# Fitting an antibody to a SpoIIAA-like protein

A tryptophan in the C-terminal helix marks this site on the SpoIIAA-like protein of *Geothermobacter hydrogeniphilus*. Around it lie a strand methionine, a tyrosine, and several arginines and glutamates. The binder is an antibody Fv. All structures and outcomes described here are computed predictions rather than laboratory measurements.

Target sequence: MDLWFDEKNNIAYIVLTGTLNKDIVLEALESTINCDKYKNGMCRLWDLRNADFSELKSEDIMSIATKSCKLSSTVSEVNVAIVVKDDLDYGLSRMFQSYTNRTSQNMVFRTIEEAEQWLMEVG

Starting antibody: VH: EVQLQQSGVELVRAGSSVKMSCKASGYTFTNYLMNWVKQRPGQGLEWIGYNDPFEGETAYNEKFKGKTTLTVDKSSSTAYMQLRSLTSEDSAVYFCARSLGNNRFSGFSYWGQGTTLTVSS VL: DIQMTQIPSSLSASLGDRVSISCRASQDVSGKVNWYQQKPDGTIKLLIYFASRLLSGVPSRFSGSGSGTDYSLTISNLEQEDIATYFCQQSEYLPTTFGGGTKLEIK

Modelled complex:
């Protein structure tokens, strides 16, 4: 996991590579929101373009959504961008999005540039 | 730059149907909901429904269910609204409006210029 | 359907004034209130989403507040370009519904 912060634009960047499972995703979220550089109200951008979703099943997506809502309840609701490369990963990310719509505004993109443009628009 | 270009003014006879369009550009069409909103002269705004062009899902205000059909063409990044069995009550400006995200909660960030529909007897 | 009661229906104010527009939902909408500006030429833009979040590019003299059923839009230091009709919208429940609008005029 690579975690870095753009304090000027108020964005935390989370880069995951390799095979994803439920625990890896939840640990990454927890590490991000508990990091000293993470300021309350900071948007999150998940760069998953080089991540492998093959081990994630629908029940894992639901579990991630439920547990991420609980973890995120300790910080303000923020805009979240998720960047993926292929159609299967996009579909799974849209499924996650549907489970989490009430706790944060999530958007799924194919490119970092679109994700950043959207985050800058929404403030 | 994000643009929503709506089709031109419609003058139609009562009892007929009309189909208007909203062509989107400057963003990934399938990432956002496309909403339709009615505004009668000197009156407020009334939500008709939306398409989610990612999977073709549609939600309608019950008031307009049966009156309207909302469709999308992903290949041309165009949304369509058909109104049927037109009456004078349907005379209004109709807007297409793109959501801020792919959910309904954060409002409509871009609006078309509106299509004026006049229904004559 | 959620009723959005917007007050006042019209408002006349002077340049530099501070004005507020009220919007009350018929039930709790959990902060899912958005505010729009419709210029006299009919063009509409989003100003504020989630009750208080200012969209990028909107002047900082616009602000939103509220929770539960009661929400407001405030314009400080009123300018000529602020002549418009303003609408609130709840987006928590379908059908999403708008307030009746507030027509703002400058004396």
């Amino acid at each position: 996991m690579d975690l870095w912060f753009d304090e000027k634009n108020n964005i935390a960047y989370i880069v995951l590579t390799g095979t994803l499972n439920k625990d890896i995703v939840l640990e990454a979220l927890e590490s991000t929101i508990n990091c000293d550089k993470y300021k309350n109200g900071m948007c999150r951008l998940w760069d998953l373009r080089n991540a492998d979703f093959s081990e994630l099943k629908s029940e894992d997506i639901m579990s991630i959504a439920t547990k991420s809502c609980k973890l995120s309840s300790t910080v303000s609701e923020v805009n979240v961008a998720i960047v993926v490369k292929d159609d299967l990963d996009y579909g799974l990310s849209r499924m996650f999005q549907s489970y989490t719509n009430r706790t944060s505004q999530n958007m799924v993109f194919r490119t970092i540039e679109e994700a950043e443009q959207w985050l800058m628009e929404v403030g | 730059e994000v643009q929503l270009q709506q089709s031109g003014v419609e003058l139609v006879r009562a009892g007929s149907s009309v189909k208007m369009s909203c062509k989107a550009s400057g963003y990934t069409f399938t990432n956002y909901l496309m909403n339709w909103v009615k505004q009668r002269p000197g009156q407020g705004l009334e939500w008709i429904g939306y398409n989610d062009p990612f999977e073709g899902e549609t939600a309608y205000n019950e008031k307009f269910k049966g009156k309207t059909t909302l469709t999308v063409d992903k290949s041309s990044s165009t949304a369509y609204m058909q109104l049927r069995s037109l009456t004078s009550e349907d005379s209004a400006v109709y807007f297409c409006a793109r959501s801020l995200g792919n959910n309904r909660f954060s409002g409509f960030s871009y609006w078309g210029q509106g299509t004026t529909l006049t229904v004559s007897s | 359907d959620i009723q959005m009661t917007q007050i006042p229906s019209s408002l006349s104010a002077s340049l530099g004034d501070r004005v507020s527009i009220s919007c009350r939902a018929s039930q709790d909408v959990s902060g899912k209130v958005n505010w729009y500006q419709q210029k006299p030429d009919g063009t509409i833009k989003l100003l504020i989403y989630f009750a208080s979040r200012l969209l990028s590019g909107v002047p900082s003299r616009f602000s939103g507040s509220g929770s539960g059923t009661d929400y407001s839009l405030t314009i400080s230091n009123l300018e000529q370009e602020d002549i418009a009709t303003y609408f609130c919208q709840q987006s928590e429940y379908l059908p999403t519904t708008f307030g009746g609008g507030t027509k703002l005029e400058i004396k």

Numbering is sequential along each chain. Antibody residues are marked heavy or light, and all others belong to the target. Each variant is built on and compared with the running best, initially the starting antibody.

## Around the target's arginines

What does light F50→Q/E92→D do?

Predicted binding is about the same, so the starting antibody stays. Light D92 keeps the glutamate's salt bridge to target R102, suggesting that either acid can reach this loop. Light position 50 only grazes target Q105 with either side chain.

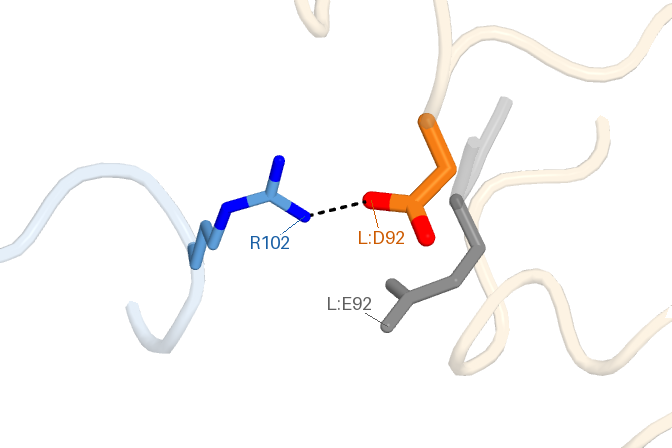
Light E92→D is shown with the old side chain in gray, the new one in orange and target R102 in blue. Dashes in these pictures mark polar contacts in a single prediction; the description keeps to bonds found in a majority of the models.

How does heavy D52→F/N102→Q fare?

It brings a predicted gain and becomes the running best. Heavy Q102, in CDR-H3, keeps the asparagine's contacts with target Q97 and M107 and adds hydrogen bonds to Y90 and the V108 backbone, while its own backbone bonds to R94. Heavy F52 rests against R94 where the aspartate made a salt bridge, and heavy E55 takes over that pairing as heavy F54 loses touch with R94. Glutamine's longer reach may help, though the two mutations are not separated.

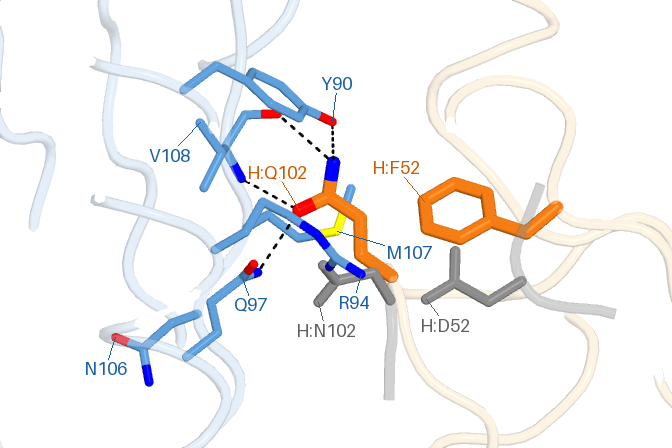
Heavy D52→F/N102→Q is shown with target Y90, R94, Q97, M107 and V108.

## The strand and its flanking helices

What follows from heavy N31→L/Q102→R?

The predicted loss is large, and the variant is dropped. Heavy N31 and heavy Q102 both hydrogen-bond to target Y90 and the V108 backbone in the running best. The variant cannot be placed reliably, so its contacts are unknown. Leucine's side chain cannot form such bonds, and arginine may be repelled by target R94.

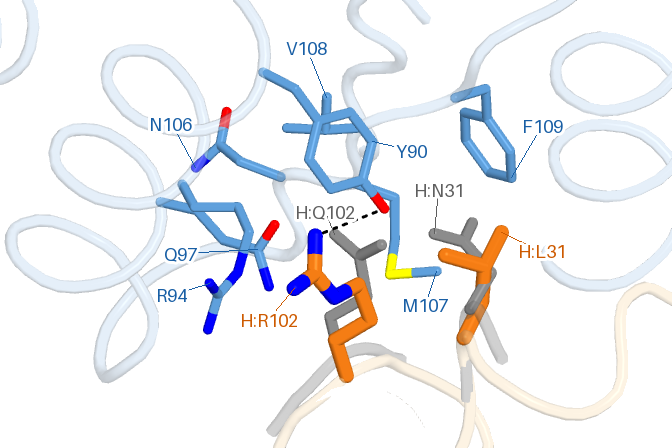
Heavy N31→L/Q102→R is shown with target Y90, R94, Q97, M107 and V108.

What about heavy Q102→V with light Y49→R/S56→G?

Predicted binding is weaker, and none of these is kept. Heavy V102 touches target Q97 and M107 but lacks glutamine's hydrogen bonds. Light R49 loses the tyrosine's bonds to N79 and the V122 backbone, and light G56 retains only the backbone bond to E121, letting go of M120. Lost polar contacts in either region could be responsible.

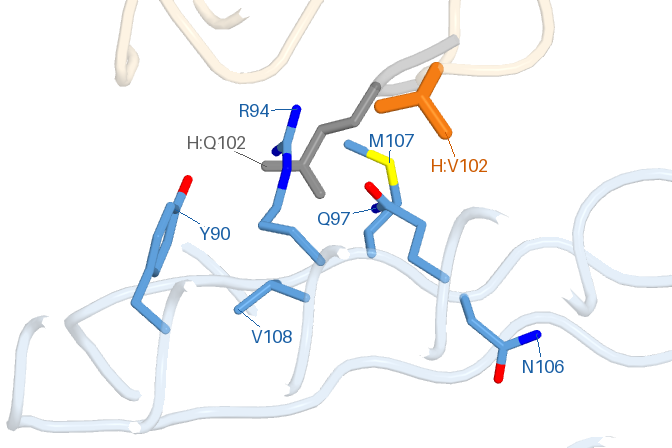
Heavy Q102→V is shown with target Y90, Q97, M107 and V108.

How does the complex respond to heavy T28→Y/Y32→F?

The pair is predicted to destabilize it and is set aside. Heavy F32 sits against target M107 and W118 just as tyrosine does, while heavy Y28 trades threonine's hydrogen bond to E114 for packing. Heavy N31 switches from the V108 backbone to E114, and heavy Q102 loses its bond to Y90. The cost may lie in these altered hydrogen bonds.

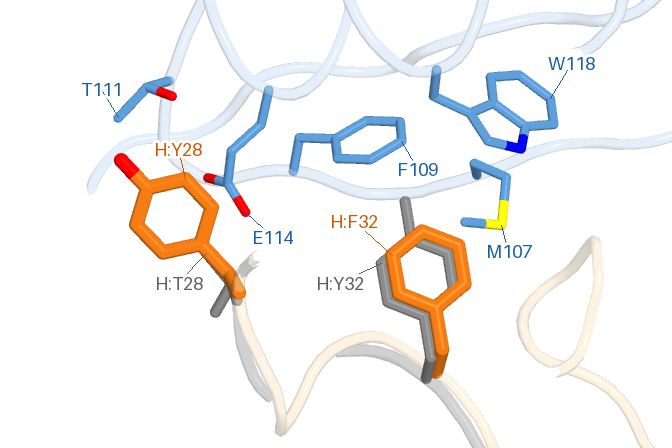
Heavy T28→Y/Y32→F is shown with target M107, E114 and W118.

## The charged rim

Does light R53→K/L54→F make a difference?

It is predicted to be harmless but no improvement, so the running best stands. Light K53 loses the arginine's salt bridge to target E77, while light F50 settles against Q105. Light position 54 only brushes V122 either way. The bridge appears dispensable, perhaps because water competes for charges at the rim.

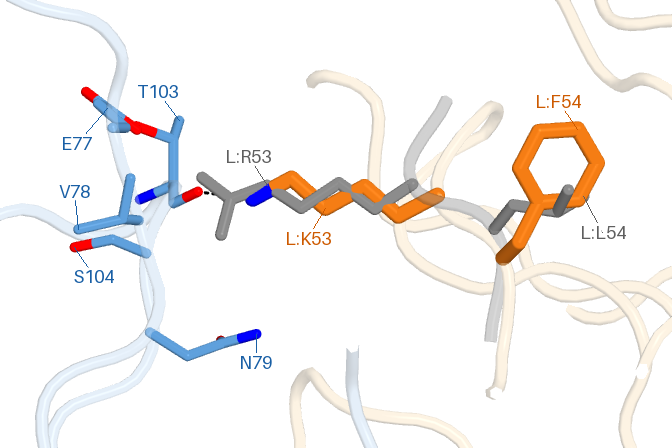
Light R53→K/L54→F is shown with target E77, V78 and N79.

What comes of heavy F52→D/T58→I/F105→Y?

Predicted binding hardly moves, and the variant is not adopted. Heavy D52 recovers its salt bridge to target R94 as heavy E55 loses its own. The ring at heavy 105 shifts from R102 to N101, and heavy 58 makes no lasting contact before or after. This hints that the earlier gain owes more to heavy Q102 than to heavy F52, though the accompanying mutations leave doubt.

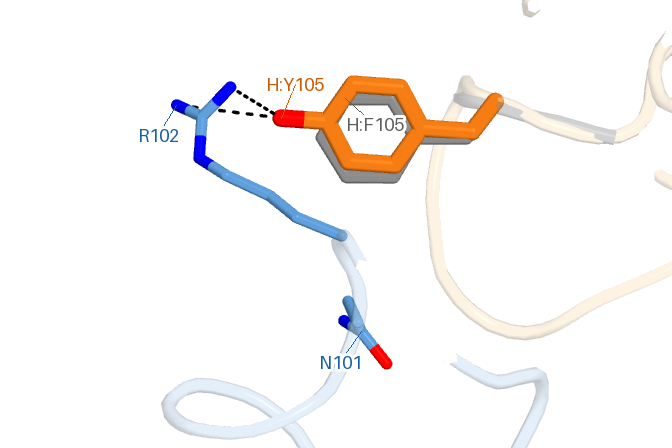
Heavy F105→Y is shown with target N101 and R102.

And heavy E55→N together with light R53→K?

The prediction is essentially unchanged, as is the running best. Salt bridges to target R94 and E77 disappear, along with hydrogen bonds to Y90. Meanwhile heavy Q102 gains a bond to R94 and light F50 meets Q105, which may compensate. Neither salt bridge seems essential.

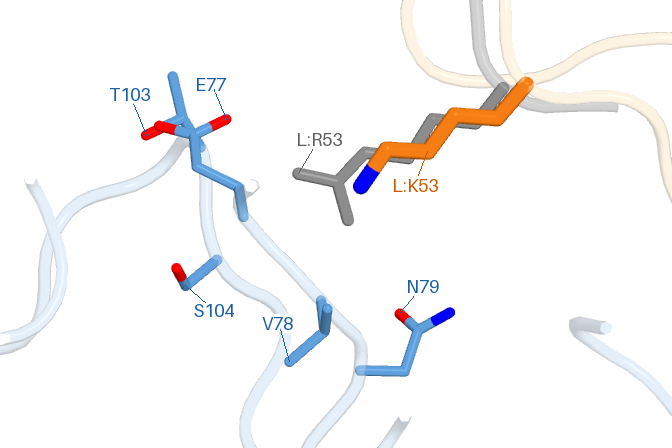
Light R53→K is shown with target E77, V78 and N79.

## The tryptophan patch and its surroundings

Where does heavy G26→S/Y32→K/F52→L lead?

It is predicted to be very harmful and is discarded. In the running best, heavy G26 skims target Q117, heavy Y32 covers M107 and W118, and heavy F52 lies against R94. No dependable bound structure emerges for the variant. A charged lysine on that hydrophobic patch is a plausible cause, but the other mutations may contribute.

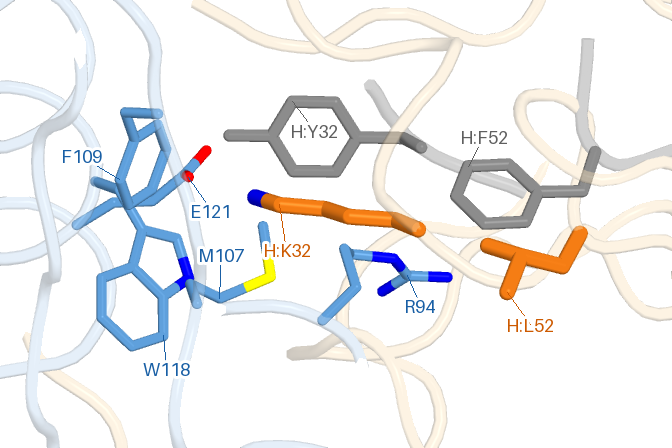
Heavy Y32→K/F52→L is shown with target R94, M107 and W118.

What is the effect of heavy F54→Y/G101→H?

This variant is predicted to stabilize the complex and becomes the running best. Where glycine scarcely reaches target Q105 and M107, heavy H101 lies against W118 and hydrogen-bonds to N79. Heavy Y54 preserves the ring contact with Y90, although heavy Q102 loses its bond there. Filling space beside the tryptophan is a reasonable explanation, but histidine is not tested alone.

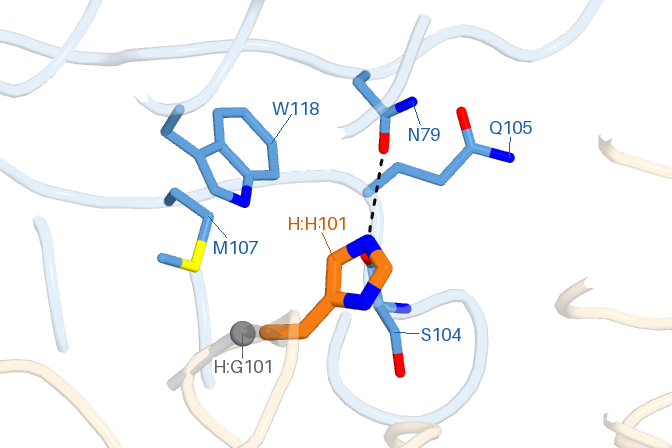
Heavy G101→H is shown with target N79, Q105, M107 and W118.

How does heavy N31→Y/L100→I with light L55→F compare?

Predicted binding is much weaker, so the running best holds. Heavy Y31 exchanges bonds to target Y90 and the V108 backbone for contacts with F109, R110 and E114. Heavy I100 keeps its backbone bond to W118 but loses leucine's packing against V122, while light F55 makes closer contact with E121. These changes do not readily explain so large a loss.

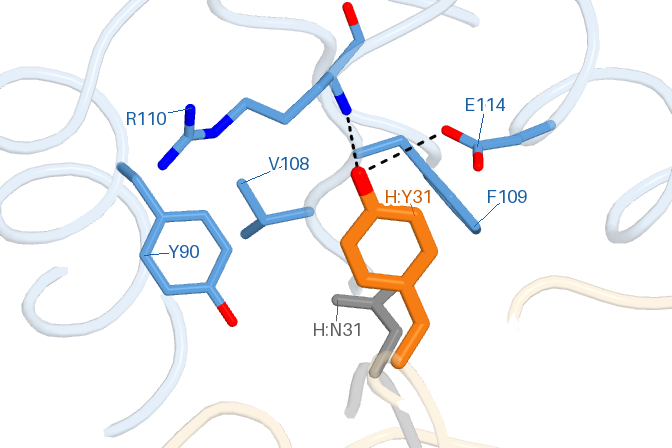
Heavy N31→Y is shown with target Y90, V108, F109, R110 and E114.

## Along CDR-H3

What happens with heavy F105→L and light F50→L/L54→I?

The result is a predicted loss, and the mutations are left behind. Heavy L105 gives up the ring's contacts with target N101 and R102, and heavy N103 also parts from N101. Light L50 gains contact with Q105, while light 54 remains at the fringe of V122. Since phenylalanine and tyrosine both reach the target loop, heavy 105 may need an aromatic ring.

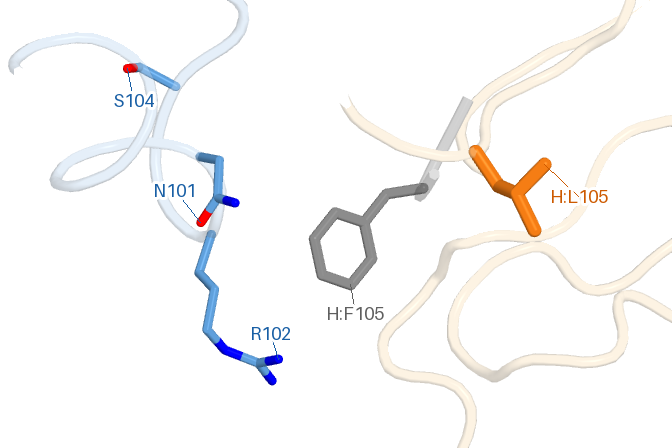
Heavy F105→L is shown with target N101, R102 and S104.

What does heavy Y54→R/H101→N change?

It is predicted to be harmful and is not carried forward. Heavy R54 still lies against target Y90 but brings a positive charge near R110. Heavy N101 keeps contact with W118, adds M107 and bonds to Q105 instead of N79. Charge repulsion, loss of the histidine ring, or both could account for the result.

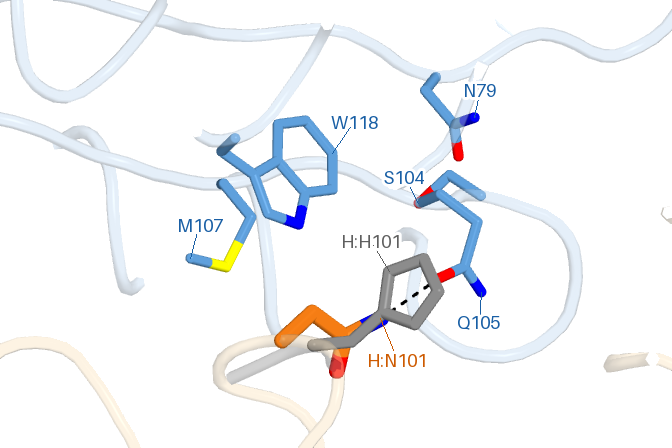
Heavy H101→N is shown with target N79, Q105, M107 and W118.

How does heavy E55→D/R104→P/S106→A turn out?

The combination is predicted to be helpful and becomes the running best. None of the new residues contacts the target steadily. Heavy D55 gives up the salt bridge to R94, heavy H101 loses its bond to N79, and heavy N31 turns from Y90 and V108 to E114. Heavy P104 removes a positive charge near target R102 and may stiffen the loop, which could outweigh those losses, though its contribution is not isolated.

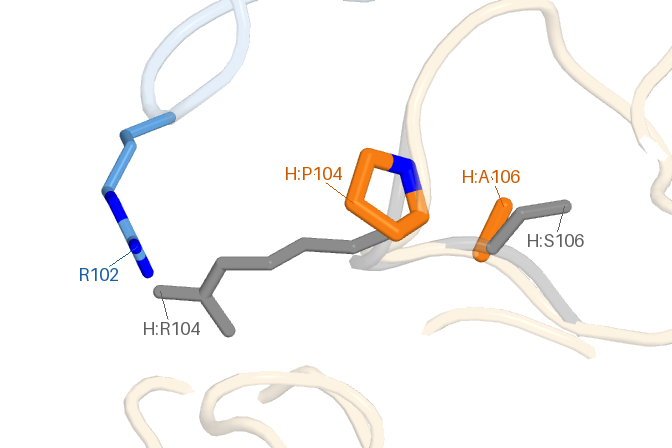
Heavy R104→P/S106→A is shown with target R102.

## The whole interface

The overall best design carries heavy D52→F/F54→Y/E55→D/G101→H/N102→Q/R104→P/S106→A and an unchanged light chain. Its predicted binding is far stronger than at the start, and its interface is modelled with confidence.

Final antibody: VH: EVQLQQSGVELVRAGSSVKMSCKASGYTFTNYLMNWVKQRPGQGLEWIGYNFPYDGETAYNEKFKGKTTLTVDKSSSTAYMQLRSLTSEDSAVYFCARSLHQNPFAGFSYWGQGTTLTVSS VL: DIQMTQIPSSLSASLGDRVSISCRASQDVSGKVNWYQQKPDGTIKLLIYFASRLLSGVPSRFSGSGSGTDYSLTISNLEQEDIATYFCQQSEYLPTTFGGGTKLEIK

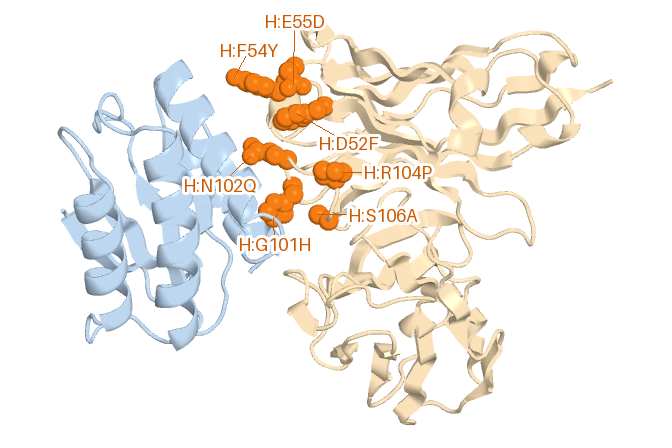
The final complex is shown with the target in pale blue, the antibody in pale orange and side chains that differ from the start as orange spheres.

At the center, the predictions favor covering target M107, W118 and V122 with rings at heavy 32 and heavy 101 and leucine at heavy 100. They favor glutamine at heavy 102, whose neutral amide reaches Q97 and the V108 backbone. Aromatic side chains suit heavy 54 against Y90 and heavy 105 against the R102 loop.

Toward the edges, the preferred designs keep small polar residues at heavy 28 and heavy 31 near E114. They also keep light Y49 and light S56 bonded to the target's C-terminal backbone, and heavy R98, which is never varied, paired with E121. Salt bridges to E77 and R94 appear optional.

Because every variant combines mutations, preferences at single positions remain inferences. With that caution, the predictions argue against positive charge on the hydrophobic patch or near target R94, R102 and R110, and against replacing compact hydrogen-bonding side chains with bulky or nonpolar ones.